Researcher: The target's only tryptophan sits in a helix at a site formed by helices, strands and a loop. The protein is a KTSC domain-containing protein from Sphingomonadales, possibly just one domain of it, and the binder is a nanobody.

Target: MPQAGLTMLGENFVSSAIASGRYHLASCRMSLMFTSGRSFDFCHVPLRIWEGLCAAPSKGRYYNQFIRDKFNCR

Starting nanobody: DVQLVESGGGLVNPGGSLRLSCAASGRTFSSLTMGWFRQAPGKEREFVVAISGRGSTADAVSLEGRFTISRDNAKNTVYLQINSLRPEDTAVYYCASVETPRILLVFTEGTFDYWGQGTLVTVSS

Modelled complex:
Amino acid sequence: MPQAGLTMLGENFVSSAIASGRYHLASCRMSLMFTSGRSFDFCHVPLRIWEGLCAAPSKGRYYNQFIRDKFNCR
Amino acid sequence: DVQLVESGGGLVNPGGSLRLSCAASGRTFSSLTMGWFRQAPGKEREFVVAISGRGSTADAVSLEGRFTISRDNAKNTVYLQINSLRPEDTAVYYCASVETPRILLVFTEGTFDYWGQGTLVTVSS
Repeated sequence: MPQAGLTMLGENFVSSAIASGRYHLASCRMSLMFTSGRSFDFCHVPLRIWEGLCAAPSKGRYYNQFIRDKFNCR
Repeated sequence: DVQLVESGGGLVNPGGSLRLSCAASGRTFSSLTMGWFRQAPGKEREFVVAISGRGSTADAVSLEGRFTISRDNAKNTVYLQINSLRPEDTAVYYCASVETPRILLVFTEGTFDYWGQGTLVTVSS
């Protein structure tokens, strides 16, 4: 996909836990802003995890199950 | 059919900010994906950023997050906020629309059905 590596995806969430996110497809990096105002970075995030978060009925539950402590940048 | 009218272009200093607007008419605005392209002199029209009816976005990584799209469905208007302006941002900026339910991974000129006339942004050197 010649343009996919050149595109950053963004989402504003309807959620009590996570306010927004950005996902860089080529590097598999994700940034999430929580409703607390804190932001966290995640690395090596497969696209399917981002898509799952965008589609999840509960963003907070999805985060706790599939993202938290799984995609540390170190 | 959809009619698009851009505004807000002008001369700005490097490091400054500018907000462009694009008013849409002719179809239900909330079903439209809206986008911005730009064309610098002697160059091809290039994708800048897009926003779906639901608010999902895509933006060109090369622009380093300096370009932010937003929409106001009550006013049938999409905005382009341009920050940290550089001389290389000098271009005609075009608003475009297409009726699609989802943000696409790839946006090209051929993706969009309707186009505005363009508004010129000049960044002094």

Numbering runs sequentially along each chain, with no antibody scheme. How does the binder sit?

Modeller: Every structure and outcome here is computed, with effects on binding inferred from modelled complexes rather than measured. The binder's T57 and D59, in CDR2, and framework V61 make backbone hydrogen bonds to target G10, M8 and L6 respectively, much as one strand pairs with another. From CDR3, V106 rests against target Q3.

Researcher: What does S56Y do in the binder's CDR2?

Modeller: It underperforms the starting design in silico. The serine hydrogen bonds to target E11, whereas the tyrosine variant has no reliable placement on the target, so its contacts cannot explain the result.

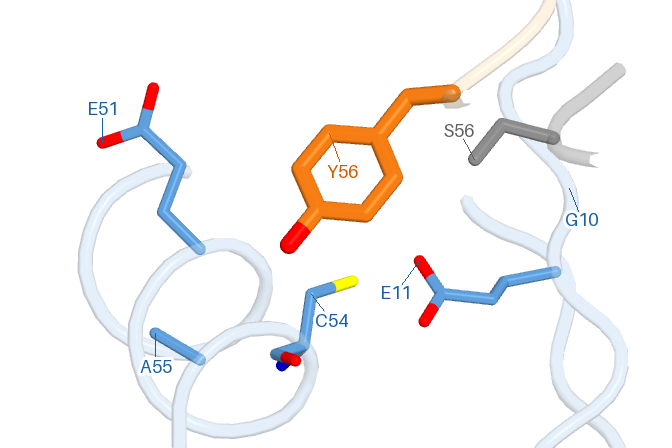
S56Y beside target G10, E11, E51, C54 and A55, with the old side chain gray, the new one orange and target residues blue. The close-ups each come from a single predicted structure, whose polar contacts are dashed; only those that persist from model to model count as bonds in the text.

Researcher: And the smaller polar substitution S56N?

Modeller: This comes out behind in the prediction too. Asparagine could in principle replace the serine's hydrogen bond to target E11, but the binding mode is too uncertain to tell whether it does.

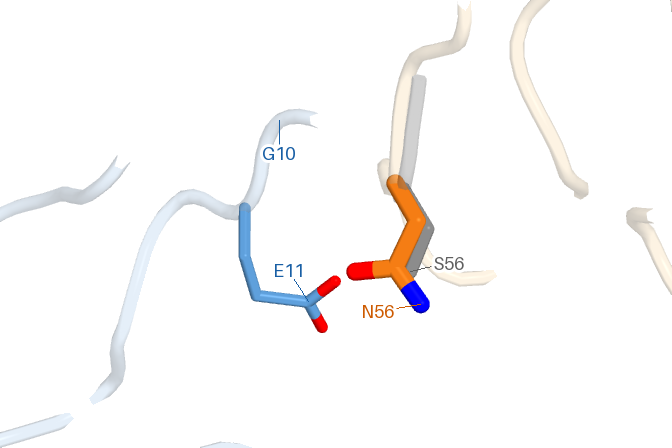
S56N laid onto the starting design's pose, near target G10 and E11.

Researcher: What about S56D?

Modeller: The variant underperforms in silico. It swaps a hydrogen bond donor for a negative charge near target E11, itself negative. Repulsion is plausible, though no dependable pose backs that up.

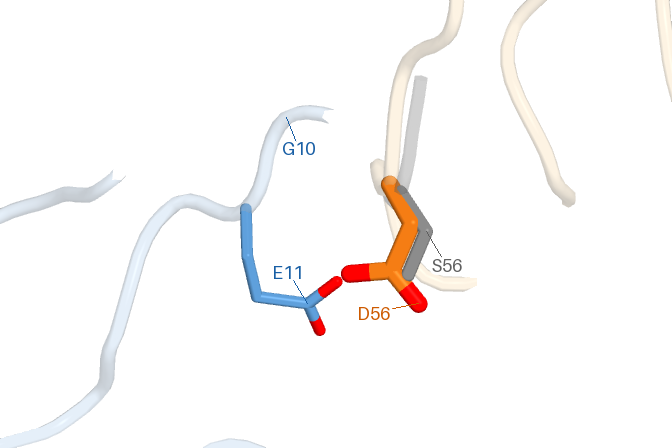
S56D superimposed on the starting pose, with target G10 and E11.

Researcher: Further along CDR2, how does D59V fare?

Modeller: It draws level with the starting design. Besides its backbone bond, the aspartate lies against target M8 and forms a salt bridge with target R22. Valine cannot make that bridge, which hints that it is dispensable, but the variant's placement is uncertain.

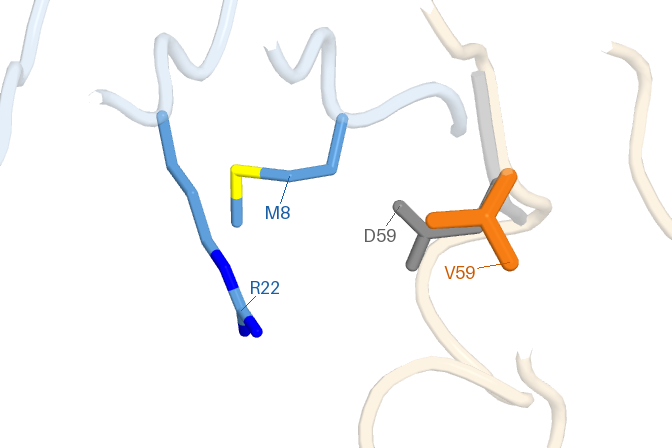
D59V with target M8 and R22.

Researcher: What happens with its neighbour, A58P?

Modeller: That one falls behind in the prediction. The alanine only grazes target T7, M8 and L9, and the proline variant finds no settled pose. Proline restricts the backbone and lacks an amide hydrogen, so it may distort the stretch that pairs with the target.

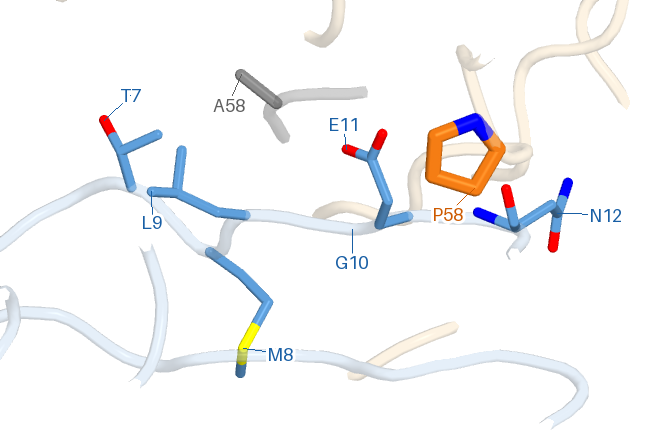
A58P overlaid on the starting pose, alongside target T7 through N12.

Researcher: In CDR3, what does V106H give?

Modeller: The prediction is essentially unchanged. Valine leans on target Q3, and histidine offers a larger, more polar surface, but the model cannot place this variant well enough to say what it touches.

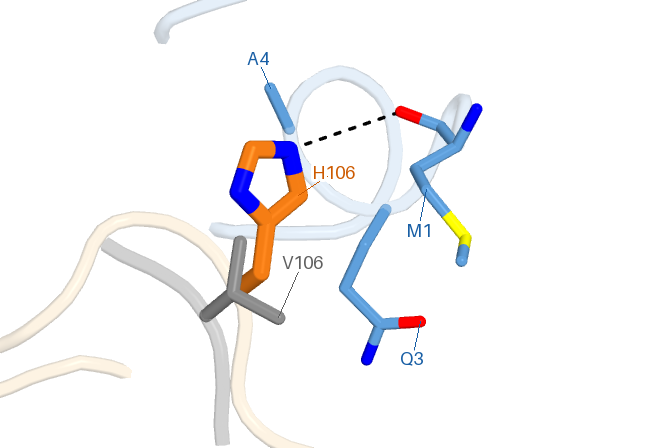
V106H near target M1, Q3 and A4.

Researcher: And L105T, next door?

Modeller: It performs on a par with the starting design. Leucine brushes target A4, T7 and L9, while threonine settles against L25 in the target's loop. Trading marginal contacts for a modest one seems to matter little.

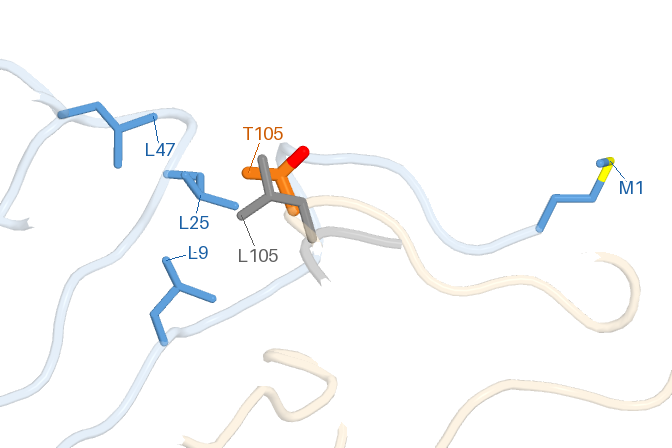
L105T among target M1, L9, L25 and L47.

Researcher: Back in CDR2, what about T57Y?

Modeller: It outperforms the starting design by a wide margin in silico and becomes the current lead. Threonine makes a backbone pairing with target G10 and another hydrogen bond to that residue's backbone. Tyrosine keeps the pairing, lies against target G10, E11 and R22, and hydrogen bonds to R22. Glycine has no side chain, so it probably leaves room for a flat ring to cover the strand.

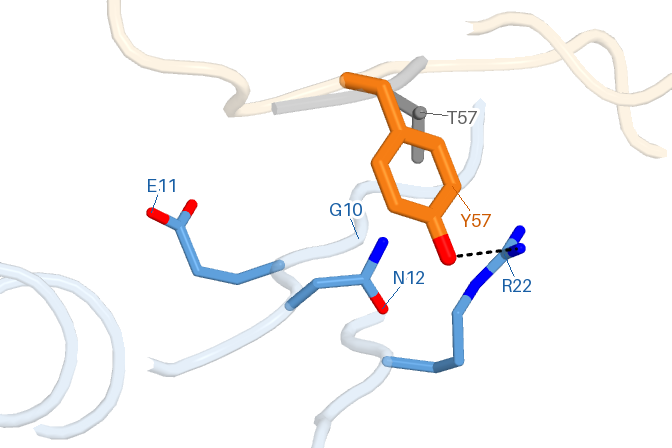
T57Y with target G10, E11, N12 and R22.

Researcher: With Y57 in place, what does D59L do?

Modeller: It comes out ahead in the prediction and is carried forward. Leucine keeps the backbone bond to target M8 and packs against that methionine, giving up the aspartate's salt bridge to target R22. The binder's framework E64 now bridges to R22 instead and also touches M8, while binder Y57 shifts its packing from target E11 and R22 toward M8. The likely benefit is a nonpolar cluster around the methionine, with the arginine still paired.

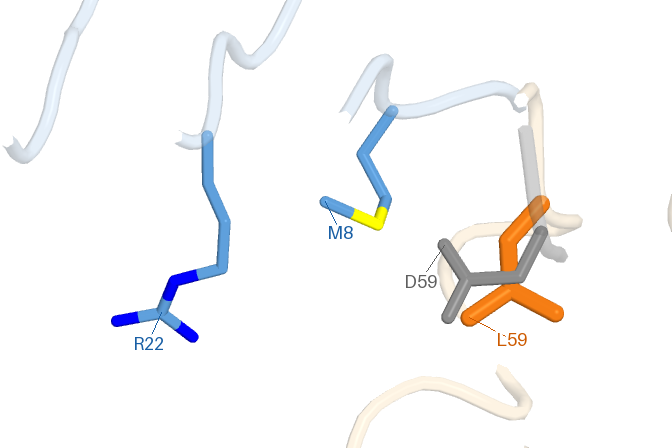
D59L beside target M8 and R22.

Researcher: What if the current lead takes Y57T, restoring the original residue?

Modeller: It underperforms badly in silico. Threonine retains the backbone pairing with target G10 and regains its extra hydrogen bond there, but the ring's packing on target M8 and G10 is gone. That surface coverage appears to be worth much more than the hydrogen bond.

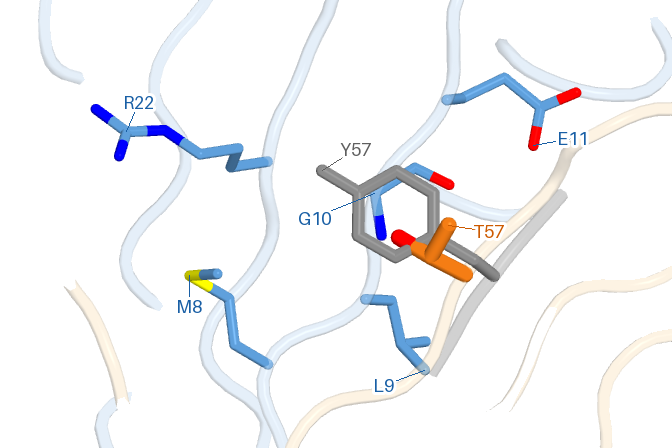
Y57T with target M8, L9, G10, E11 and R22.

Researcher: And Y57S?

Modeller: The prediction puts it far behind the current lead. No trustworthy pose emerges, but serine is too small to cover target M8 and G10 as tyrosine does, and a hydroxyl alone seems to be no replacement.

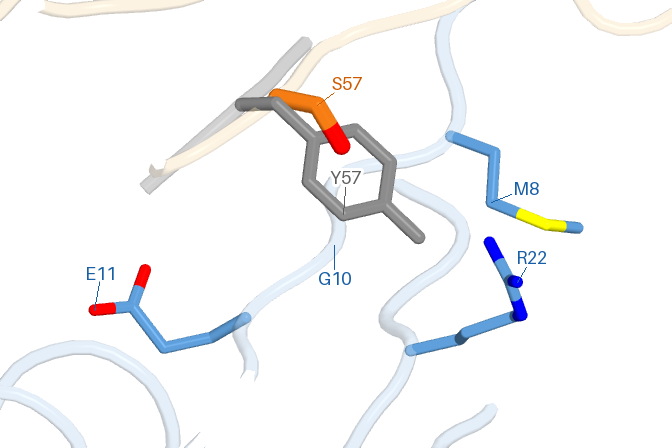
Y57S near target M8, G10, E11 and R22.

Researcher: How does L105V fare in CDR3?

Modeller: It ties with the current lead, so leucine stays. In this design the leucine reaches target L25 and L47, and the shorter valine reaches only L25. The L47 contact apparently adds little.

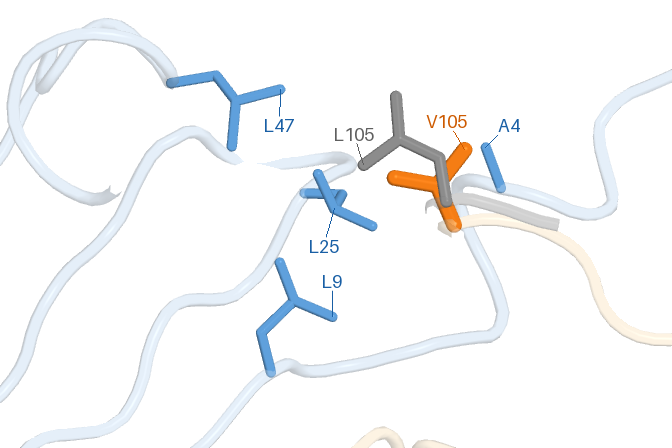
L105V among target A4, L9, L25 and L47.

Researcher: What about L59A in CDR2?

Modeller: That variant comes out a long way behind in the prediction. The backbone bond to target M8 survives, but alanine loses the leucine's packing against it, and a hydrogen bond from binder E64 to target H24 also disappears. Backbone pairing alone seems insufficient here, and the leucine may help organise the contacts around it.

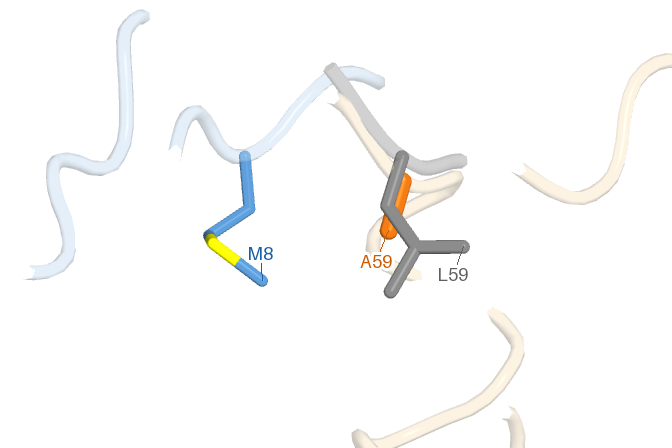
L59A next to target M8.

Researcher: What does Y57R do?

Modeller: In silico it underperforms the current lead by a large margin. Its placement is unresolved, so any reason is tentative. Arginine is large but flexible, a poor stand-in for a ring over target M8 and G10, and it would bring positive charge near target R22.

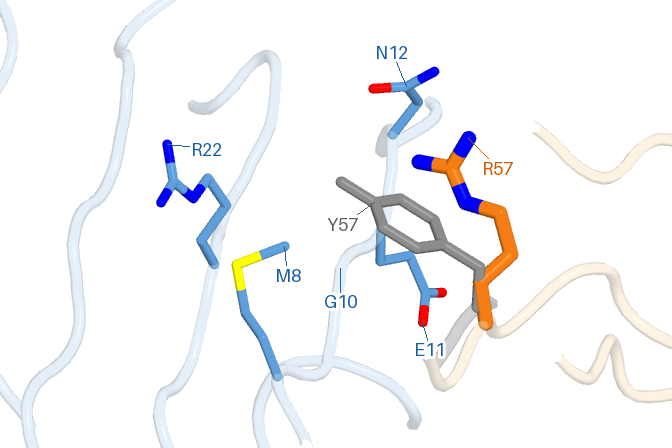
Y57R with target M8, G10, E11, N12 and R22.

Researcher: And R54G, also in CDR2?

Modeller: The prediction barely moves, and arginine is retained. It forms a salt bridge with target E11 and a hydrogen bond to the backbone of target C54, whereas glycine makes no lasting contact. Those polar interactions may gain little over contact with water.

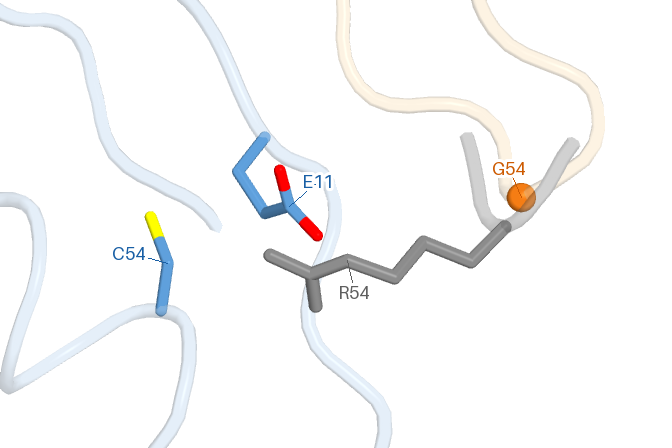
Binder R54G with target E11 and C54.

Researcher: How about L59E?

Modeller: It lands far behind the current lead in the prediction. Glutamate keeps the backbone bond and packing with target M8 and adds a salt bridge to target R22. However, binder E64 loses its own bridge to R22, and both it and binder Y57 lose their packing on M8. This largely reverses the changes seen with D59L, suggesting that an acid here competes with E64 and breaks up the cluster.

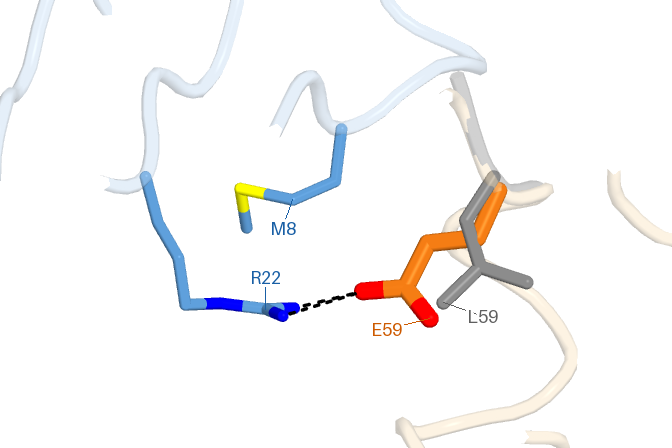
L59E beside target M8 and R22.

Researcher: What does S56Y do on the current lead?

Modeller: Here it outperforms the current lead in silico and takes its place. The serine's hydrogen bond to target E11 gives way to a ring lying against target L9, G10, E11 and W50, with a hydrogen bond to that tryptophan. Binder E64 also gains packing on target H24. The same substitution comes out behind in the starting design, so Y57 and L59 may hold CDR2 where this ring can fit, though their separate roles in that are untested.

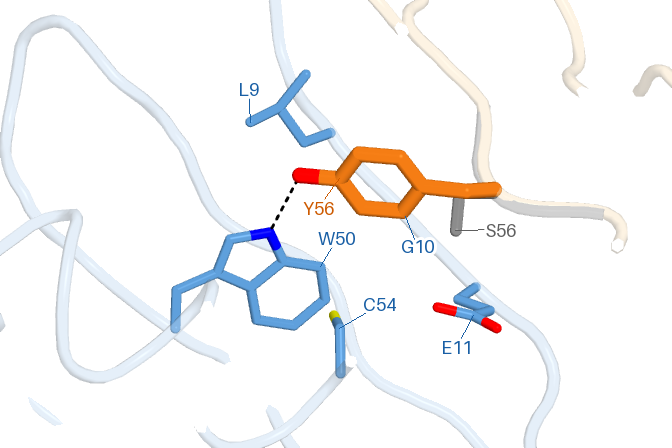
S56Y with target L9, G10, E11, W50 and C54.

Researcher: In CDR1, what does S31D give?

Modeller: It makes no appreciable difference to the prediction and is not kept. Neither serine nor aspartate holds a contact with the target, so the added charge has no evident partner.

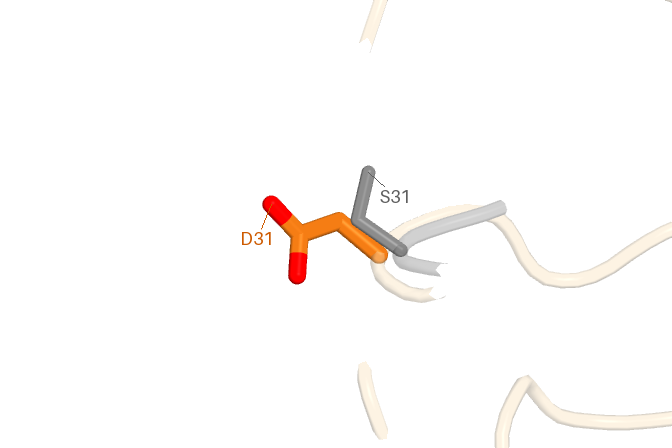
S31D, with no target residue close enough to draw.

Researcher: And Y57S, now that Y56 is present?

Modeller: Again it underperforms heavily in silico. Y57 covers target M8, G10 and E11 in the current lead while pairing with the G10 backbone, and the serine variant has no credible pose. The neighbouring tyrosine does not appear to compensate.

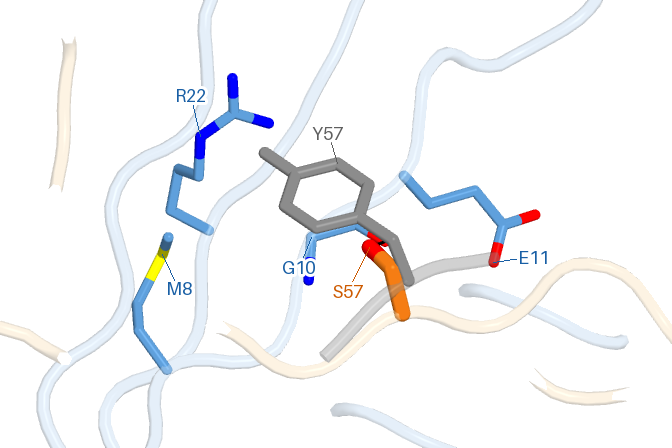
Y57S alongside target M8, G10, E11 and R22.

Researcher: Which design is best overall?

Modeller: The one carrying S56Y, T57Y and D59L. It comes out far ahead of the start in the prediction, and its interface is modelled with confidence.

Final nanobody: DVQLVESGGGLVNPGGSLRLSCAASGRTFSSLTMGWFRQAPGKEREFVVAISGRGYYALAVSLEGRFTISRDNAKNTVYLQINSLRPEDTAVYYCASVETPRILLVFTEGTFDYWGQGTLVTVSS

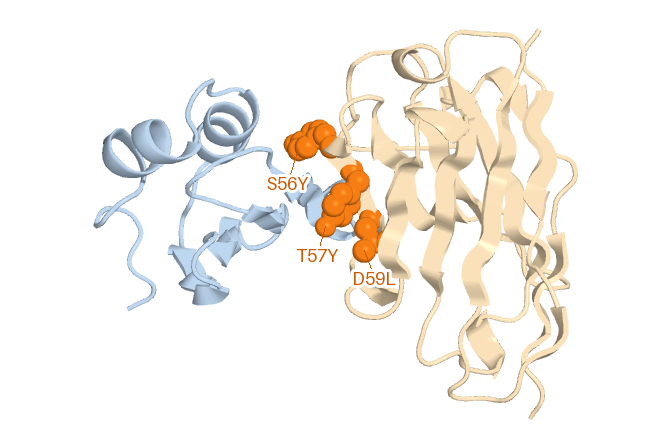
The whole final complex, with the target pale blue, the binder pale orange and side chains that differ from the start as orange spheres.

Researcher: So what does this target want from a binder?

Modeller: The predictions favor backbone pairing with target L6, M8 and G10, covered by well-fitted aromatic and nonpolar side chains. Binder position 57 does best with tyrosine over target M8, G10 and E11, and position 59 with leucine against M8. With those present, tyrosine at 56 extends the interface to target L9 and W50. In the framework, binder V61 lies on target L6, T7 and M8, and binder E64 engages target R22 and H24, although neither is varied here.

The binder's positions 31, 54, 105 and 106 tolerate the substitutions tried without gaining from them. The predictions argue against threonine, serine or arginine at 57, alanine or an acid at 59, and, in the starting design at least, proline at 58 and asparagine or aspartate at 56. Above all, they favor keeping the packing around target M8 and G10 over trading it for a hydrogen bond or salt bridge.